# Tuning a nanobody against a DUF971 protein, swap by swap

The target is a DUF971 domain-containing protein from a Chlamydiota bacterium, and the sequence here may be just one domain of it.

Target sequence: MKEILLEMRQIGATTIELTYSDGVIKKLHLETVQKNCGCTRCKGGQAVAHPGVSVSKVSTVGRFGLKFYFLKGCQQGIYGHKQLRDIPCDF

Starting nanobody (VHH), the binder: QVQLVESGGGPVEAGGSLRLSCAASGRTFDLKLMAWFRQAPGKEREFLSVLLWSSGKTSIADSVKGRFTMSRDPAKITVYLQMNGLKPEDTAVYYCAAILRGTLTESGGEKGWGDWGQGTQVTVSS

Here is the predicted structure of the unmutated complex.
Amino acid sequence: MKEILLEMRQIGATTIELTYSDGVIKKLHLETVQKNCGCTRCKGGQAVAHPGVSVSKVSTVGRFGLKFYFLKGCQQGIYGHKQLRDIPCDF
Amino acid sequence: QVQLVESGGGPVEAGGSLRLSCAASGRTFDLKLMAWFRQAPGKEREFLSVLLWSSGKTSIADSVKGRFTMSRDPAKITVYLQMNGLKPEDTAVYYCAAILRGTLTESGGEKGWGDWGQGTQVTVSS
């Protein structure tokens, strides 16, 4: 993916905004991100996303993607930049 | 909405330089992104560069990397496109565009940009 993430912002207690170099702005509930967890345990069973879930922080993982430190539920997921960009906006 | 006014275009000889300006007015406290595009006769509008208003972070299209740079003056609410080593192929109308906070868009490229200036003509002679 040649588009780069310019900014990641938590815009509310349970919402995040991702801004890309081509002008795409992705607005997501953190529950929606958690539903898309790709770690082995979540993929092997039903992914469980908690309504109204928040994070303590979100960090970059090299050039690959982001790690979300959810306050509830699975905290193991690393989310690729393309994966996150392909999630339809919640709002 | 923001209003965008480009300036600084004109004739220039090949190898020369120009600095374009785009001044924003209106709902400028809502600015999220500003960008430069150009359109040569008979061609589609081409993305050149983008600036994230909150930090001044920029990204430049590969086609002009090394020759063009984007910058801003936050006090004047103005972005610039510094164009060096100009070639006849750079002849085009240059447009400024903006995206404001709160925009509901998943589309990229020129269709995602909601506010545009009128453009300024750059003509590079050989």
């Amino acid at each position: 993916m040649k588009e780069i993430l310019l900014e990641m912002r938590q815009i509310g207690a349970t919402t995040i905004e991702l801004t890309y170099s081509d002008g795409v702005i992705k607005k997501l509930h953190l529950e929606t991100v958690q539903k898309n967890c790709g770690c082995t345990r979540c993929k092997g069973g039903q992914a469980v996303a908690h309504p109204g879930v928040s994070v303590s922080k979100v960090s970059t993982v090299g050039r690959f993607g982001l790690k979300f430190y959810f306050l509830k539920g699975c905290q193991q997921g690393i989310y690729g930049h393309k994966q996150l960009r392909d999630i339809p906006c919640d709002f | 909405q923001v209003q965008l006014v480009e300036s600084g275009g004109g004739p220039v000889e090949a190898g020369g330089s120009l600095r374009l300006s785009c001044a924003a007015s209106g709902r400028t406290f809502d600015l999220k992104l500003m960008a430069w595009f150009r359109q040569a006769p008979g061609k589609e509008r081409e993305f050149l560069s983008v600036l994230l208003w909150s930090s001044g972070k920029t990204s430049i299209a590969d086609s002009v990397k090394g020759r063009f740079t984007m910058s801003r003056d936050p006090a004047k609410i103005t972005v610039y496109l510094q164009m060096n080593g100009l070639k006849p192929e750079d002849t085009a109308v240059y447009y400024c565009a903006a995206i404001l906070r709160g925009t509901l868009t998943e589309s990229g490229g020129e269709k995602g940009w909601g506010d545009w200036g009128q453009g300024t003509q750059v003509t590079v002679s050989s």

Residues are numbered sequentially along each chain, not by an antibody scheme. Every structure and outcome here is a computer prediction, with nothing measured at the bench.

The site lies mostly on the target's strands. It includes a charged cluster (Glu7, Arg9 and Glu17), the side chains of Leu6, Thr19 and Ile25, a bend from Ser21 to Gly23, and loop residues Pro88 and Cys89. All three of the nanobody's binding loops, CDR1 to CDR3, reach it.

Each step is compared with the reference, the best design so far. Only swaps that improve on it carry forward.

## Step 1: E106F

Basically, E106F pushes predicted binding downward. The binder's Glu106, in CDR3, lies against target Pro88 and Cys89 and hydrogen-bonds to the Cys89 backbone. Phenylalanine cannot make that bond and only grazes Cys89, so the loop probably loses a polar anchor.

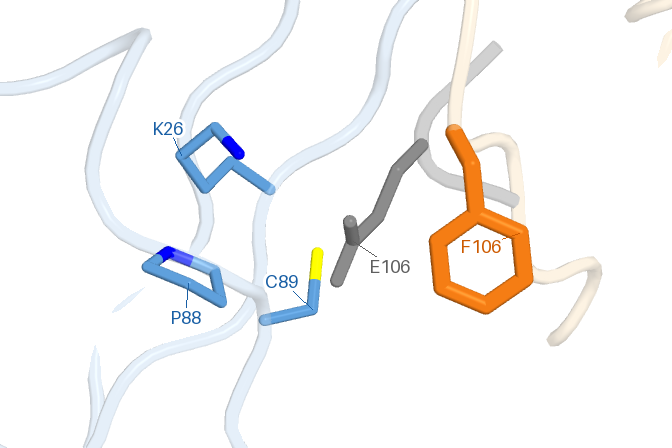
E106F near target Lys26, Pro88 and Cys89, with the old side chain gray, the new one orange and the target's residues blue. In every panel, a dashed line is a polar contact in that particular model; the description keeps to bonds found in a majority of the models.

## Step 2: K57R and G109R

When you put K57R and G109R into the binder, predicted affinity holds about level. In CDR2, Arg57 keeps the lysine's contact with target Leu6 and adds hydrogen bonds to the backbone of Leu5 and Leu6. In CDR3, position 109 trades a faint touch on target Asp22 for one on Arg85. However, binder Glu106 lets go of target Cys89, so gains and losses may cancel.

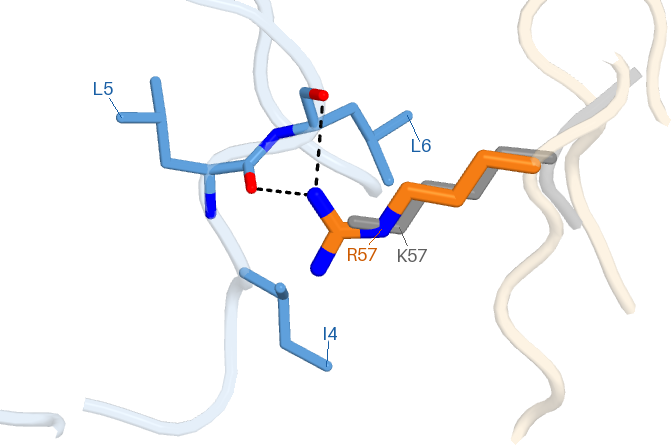
K57R beside target Ile4, Leu5 and Leu6.

## Step 3: S54N and G108Y

If S54N and G108Y were made, binding would probably be compromised. The binder's Ser54, in CDR2, hydrogen-bonds to target Glu7, while its Gly108, in CDR3, skims Asp22 and Val24. Neither replacement finds a lasting partner.

Elsewhere, binder Lys57 gains a bond to the target's Leu6 backbone and Trp113 meets Asp22, but Glu106 loses its bond to Cys89. The broken hydrogen bonds are a plausible cost, though neither swap can be singled out.

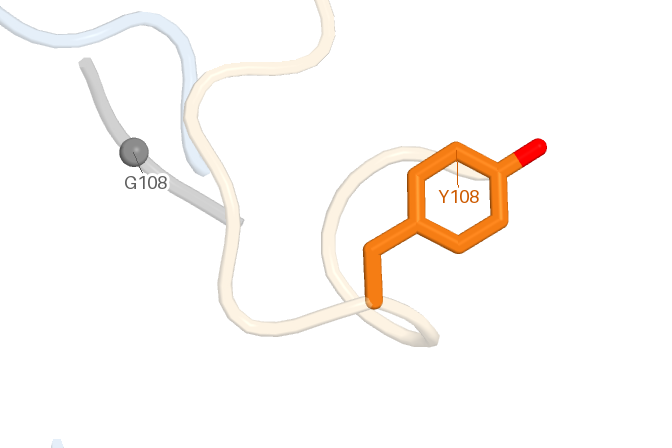
G108Y, with the old binder laid onto the new pose and no target residue near enough to draw.

## Step 4: K57F

Basically, K57F leaves predicted binding where it is. The ring rests against target Leu6, as the lysine did. Binder Trp113 picks up target Asp22, while binder Leu33 slips off Gly23. Position 57 seems to need some hydrocarbon for Leu6 to lean on, with charge optional.

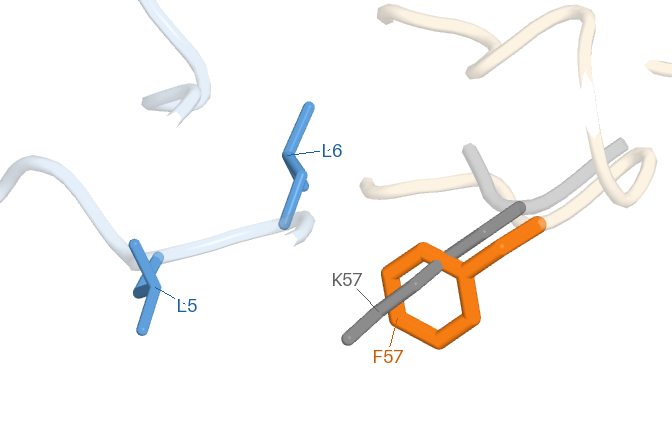
K57F next to target Leu5 and Leu6.

## Step 5: K32L and L104G

When you put K32L and L104G into the binder, predicted affinity rises, and this design becomes the reference. Lys32, in CDR1, forms salt bridges with target Glu7 and Glu17, but also sits near the positive Arg9. Leucine drops these charge interactions and keeps the contacts with target Thr19 and Ile25. In CDR3, position 104 goes from brushing target Lys27 and Phe91 to brushing Ile25 and Lys27.

Binder Leu33 loses target Gly23, but the interesting change is at the binder's Arg101, which now bridges to Glu7 and lies against Arg9. One reading is that CDR3 takes over the charged cluster, leaving position 32 a purely nonpolar job. The two swaps share the credit.

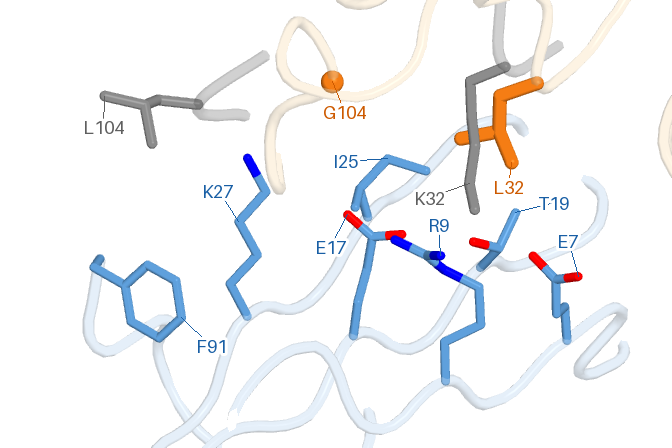
K32L and L104G with target Glu7, Arg9, Glu17, Thr19, Ile25, Lys27 and Phe91.

## Step 6: R101E

If R101E were made, binding would probably be badly compromised. In the reference, the binder's Arg101 pairs with both target Glu7 and Glu17. With glutamate there, the nanobody has no reliable placement. Facing two acids with a third likely costs more than any attraction to target Arg9 repays.

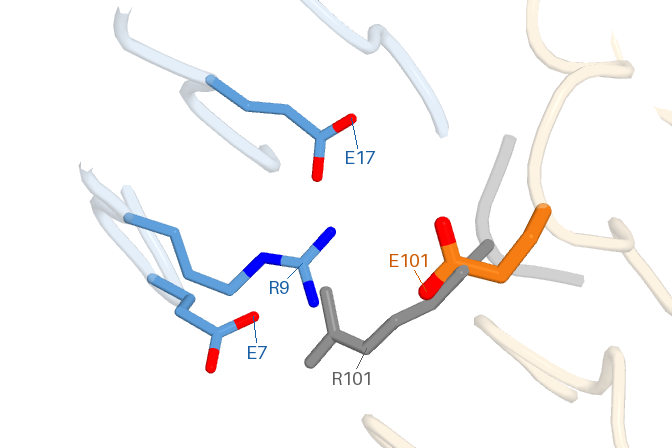
R101E at target Glu7, Arg9 and Glu17.

## Step 7: W113F

Basically, W113F pushes predicted binding upward, giving a new reference. Both rings cover target Gly23, where the absence of a side chain lets a flat group come close. The gains are elsewhere: the binder's framework Phe47 now meets target Met1 and Asp22, and its Gly109 forms a backbone-to-backbone hydrogen bond with Asp22. The smaller ring in CDR3 may let the nanobody settle closer around this bend.

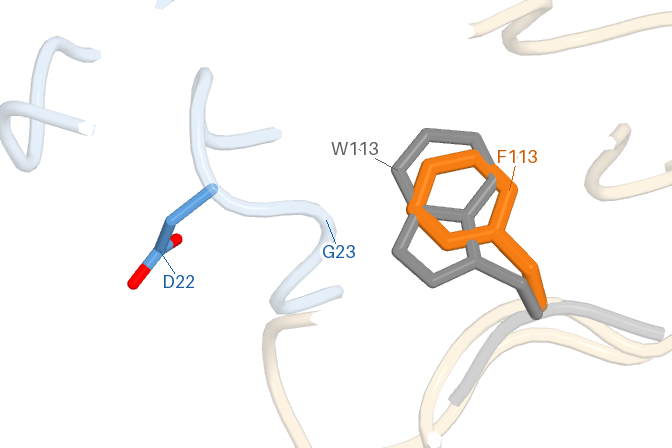
W113F by target Asp22 and Gly23.

## Step 8: L32Y

When you put L32Y into the binder, predicted affinity falls. Tyrosine keeps the contacts with target Thr19 and Ile25 and even adds hydrogen bonds to Glu7 and Thr19. But binder Ser54 loses its own bond to Glu7, and Phe47 comes away from target Met1 and Asp22. The larger side chain seems to win its bonds at the expense of the wider fit.

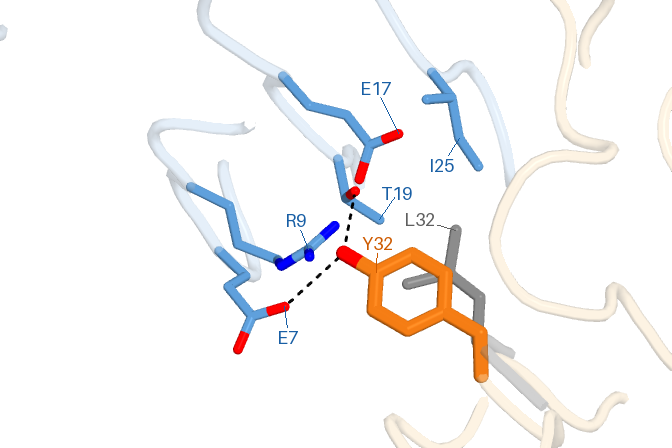
L32Y among target Glu7, Arg9, Glu17, Thr19 and Ile25.

## Step 9: S54H and E106V

If S54H and E106V were made, binding would probably suffer greatly. Binder Ser54 bonds to target Glu7, and binder Glu106 now has a salt bridge to Lys26 alongside its hold on Cys89. Histidine is much bulkier than serine, and valine offers neither charge nor a polar tip. The model finds no convincing arrangement, perhaps because two anchors are disturbed at once.

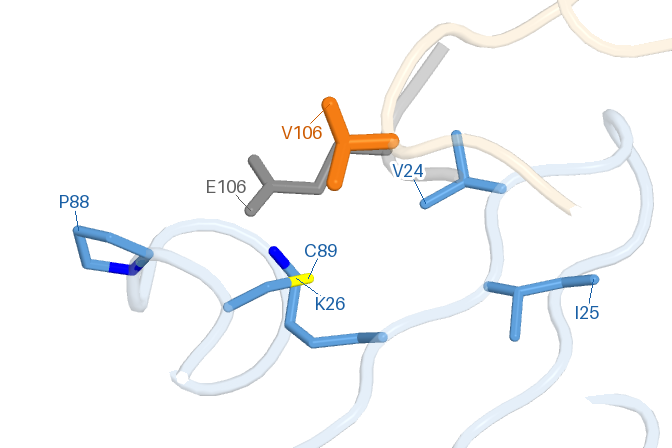
E106V near target Val24, Ile25, Lys26, Pro88 and Cys89.

## Step 10: R101K

Basically, R101K makes no real difference to predicted binding. Lysine does not reproduce the salt bridges to target Glu7 and Glu17, and only skims Arg9. Meanwhile, the backbone at binder Gly102 and Gly104 gains hydrogen bonds to target Lys27. These may compensate, and a positive charge near the acids may help even without direct pairing.

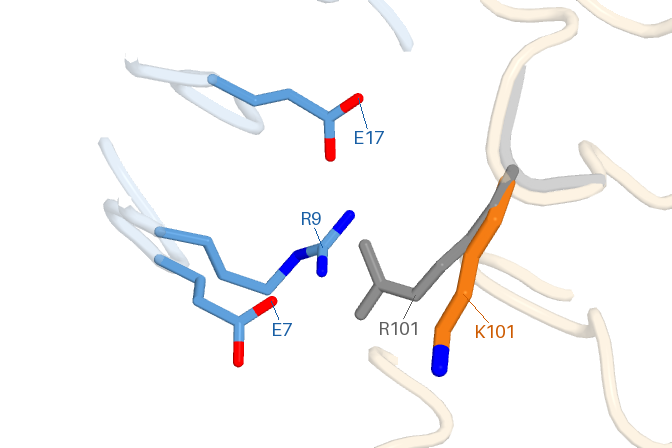
R101K alongside target Glu7, Arg9 and Glu17.

## Step 11: V50I

When you put V50I into the binder, predicted affinity stays about the same. Either side chain at this CDR2 position sits against target Ser21. Binder Phe47 loses target Met1 and Asp22 without an evident penalty, so those contacts alone probably don't account for the gain in step 7.

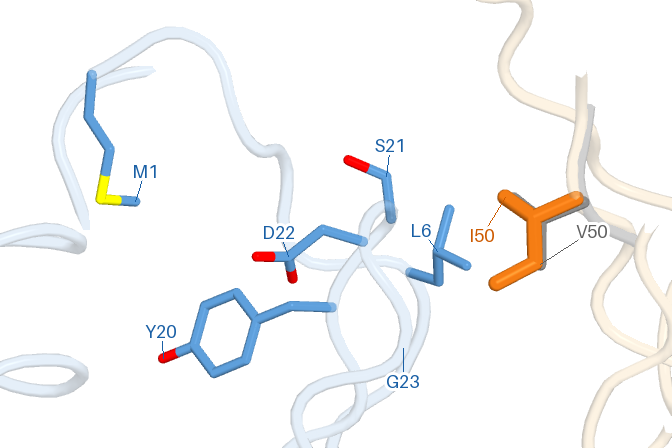
V50I with target Met1, Leu6 and Tyr20 through Gly23.

## Step 12: L33I

If L33I were made, binding would probably be severely weakened. The binder's Leu33, in CDR1, rests on target Thr19, and with isoleucine the complex can't be modelled with confidence. That single contact doesn't explain so large an effect. Isoleucine branches closer to the backbone, which might upset the loop's shape.

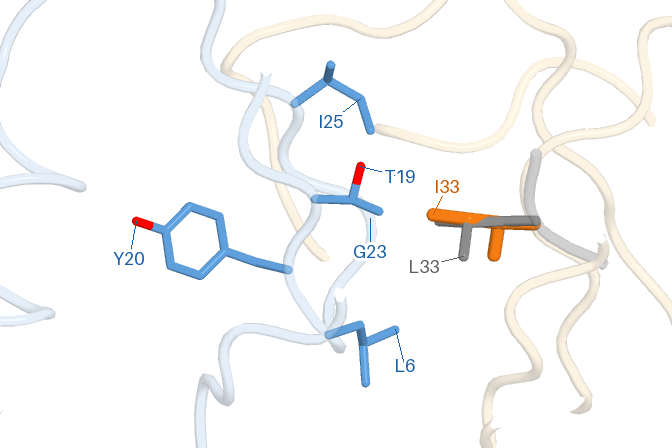
L33I near target Leu6, Thr19, Tyr20, Gly23 and Ile25.

## Step 13: R101I

Basically, R101I pushes predicted binding sharply downward. The bridges to target Glu7 and Glu17 vanish, leaving a faint touch on Arg9. The whole nanobody shifts, taking its Leu32 off target Thr19 and Ile25, and its Phe47 off Asp22. Since lysine is tolerated here while glutamate and isoleucine are not, positive charge looks like the requirement.

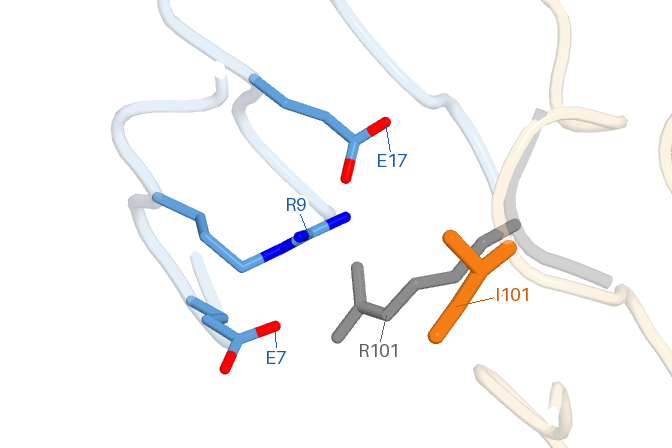
R101I facing target Glu7, Arg9 and Glu17.

## Step 14: S54R and G104K

When you put S54R and G104K into the binder, predicted affinity falls steeply. Arg54 turns the serine's hydrogen bond with target Glu7 into a salt bridge, but brings its charge near Arg9. Lys104 reaches target Phe91, where glycine only skimmed Ile25 and Lys27.

Binder Glu106 loses its bridge to target Lys26, and Phe47 loses Asp22. Repulsion or a displaced CDR3 could be responsible, and the two swaps can't be separated.

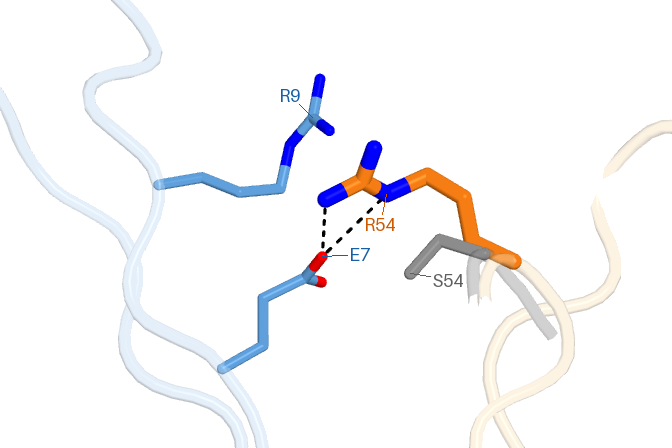
S54R beside target Glu7 and Arg9.

## Step 15: S59D

If S59D were made, binding would probably be much poorer. The binder's Ser59, in CDR2, lightly touches target Met1, Ile4 and Ser21, whereas aspartate presses against Ser21. The contacts offer no clear explanation. Possibly the new charge is shielded from water without gaining a positive partner.

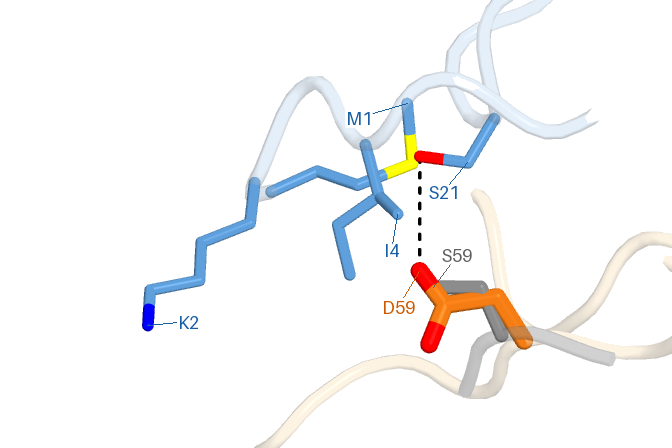
S59D near target Met1, Lys2, Ile4 and Ser21.

## Step 16: L33M and T105V

Basically, L33M with T105V sends predicted binding far down, and no trustworthy pose emerges. Methionine replaces the binder leucine that meets target Thr19. Valine removes the hydroxyl from Thr105, a CDR3 residue whose backbone bonds to that of target Ile25. Either could be at fault, though step 12 already suggests that position 33 is particular about shape.

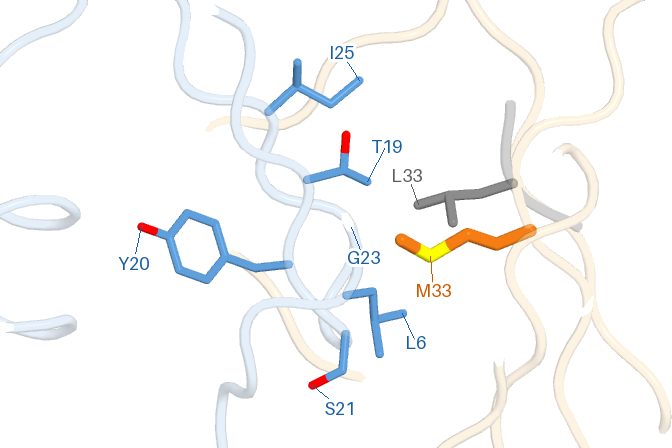
L33M with target Leu6, Thr19, Tyr20, Ser21, Gly23 and Ile25.

## Step 17: T105F and E106F

When you put T105F and E106F into the binder, predicted affinity drops heavily. In the reference, these neighbors fasten CDR3 to target Ile25, Lys26 and Cys89. With two rings in their place, the model cannot settle on a binding position. Phe106 can form neither the salt bridge nor the side-chain hydrogen bond, and Phe105 adds considerable bulk.

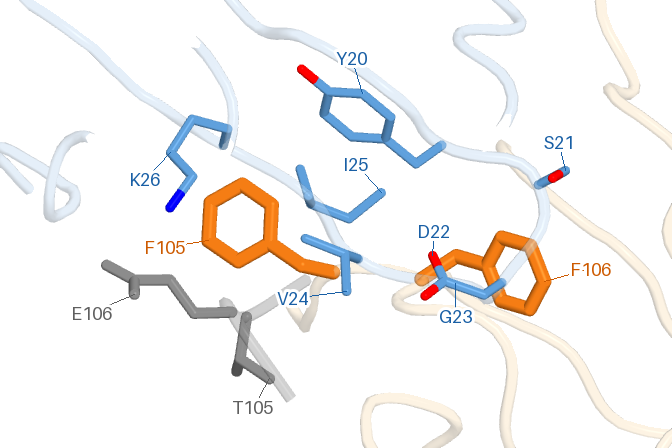
T105F and E106F laid onto the earlier design's pose, beside target Tyr20 through Lys26.

## Step 18: L52I and E106T

If L52I and E106T were made, binding would probably be seriously impaired. The binder's Leu52, in CDR2, lies against target Leu6 and Glu7, and isoleucine changes its shape. Threonine at 106 is polar but short and uncharged, a poor stand-in opposite target Lys26. The variant has no dependable pose. This fits the other replacements of Glu106, but L52I may contribute too.

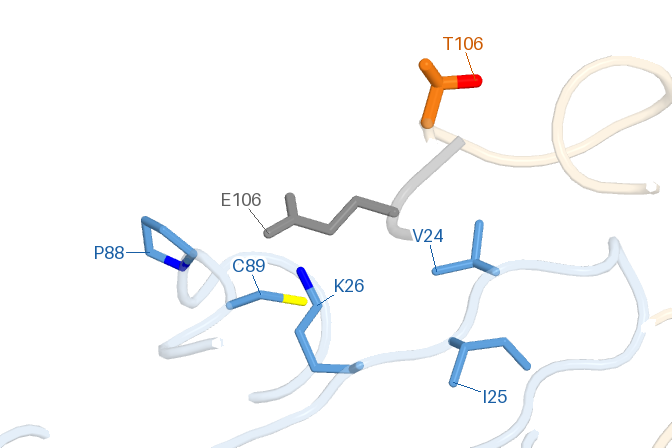
E106T laid onto the earlier design's pose, near target Val24, Ile25, Lys26, Pro88 and Cys89.

## Step 19: T105F

Basically, T105F drives predicted binding a long way down, leaving the nanobody's position unresolved. So this swap alone could account for step 17. Binder Thr105 holds target Ile25 through backbone atoms, which phenylalanine also has, so the bond itself doesn't explain the loss. The ring may keep the two backbones from lining up.

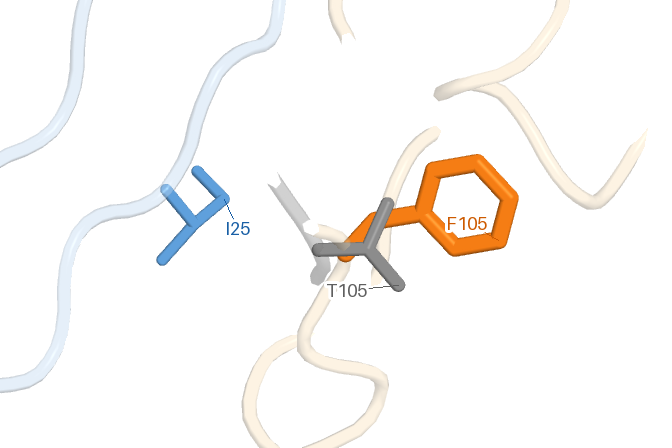
T105F next to target Ile25.

## What this target wants

The best design is the one from step 7, carrying K32L, L104G and W113F. It is predicted to bind far better than the starting nanobody, with moderate confidence in the modelled interface.

Final sequence: QVQLVESGGGPVEAGGSLRLSCAASGRTFDLLLMAWFRQAPGKEREFLSVLLWSSGKTSIADSVKGRFTMSRDPAKITVYLQMNGLKPEDTAVYYCAAILRGTGTESGGEKGFGDWGQGTQVTVSS

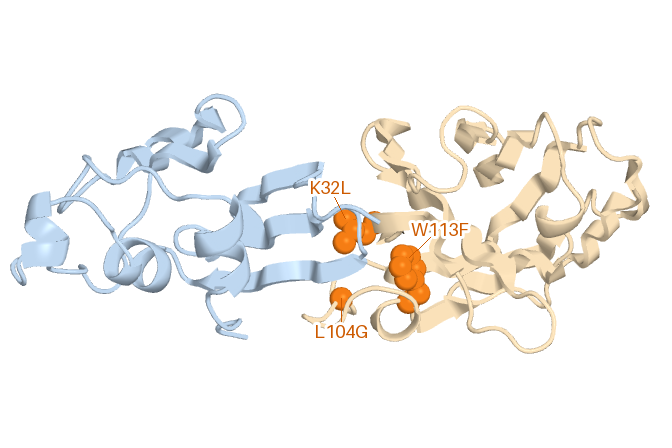
The final complex, with the target pale blue, the binder pale orange and the side chains changed from the start as orange spheres.

The predictions favor a positive residue at binder position 101, arginine or lysine, facing target Glu7 and Glu17. They also favor glutamate at 106 for target Lys26 and Cys89, and threonine at 105, where the backbone pairs with Ile25. Serine at 54 suits target Glu7, although its replacements were only tried alongside other swaps.

For nonpolar contacts, they favor leucine at binder positions 32 and 33 over target Thr19, and phenylalanine at 113 over Gly23. Leucine at 52 and glycine at 104 are worth keeping, though neither was tested alone. Positions 50 and 57 are more forgiving, accepting isoleucine and phenylalanine respectively.

In the binder, the predictions argue against an acidic or nonpolar residue at 101, aspartate at 59, isoleucine at 33, and aromatic rings at 32, 105 or 106. A new hydrogen bond or salt bridge is no guarantee of progress here, since it often comes with lost contacts elsewhere.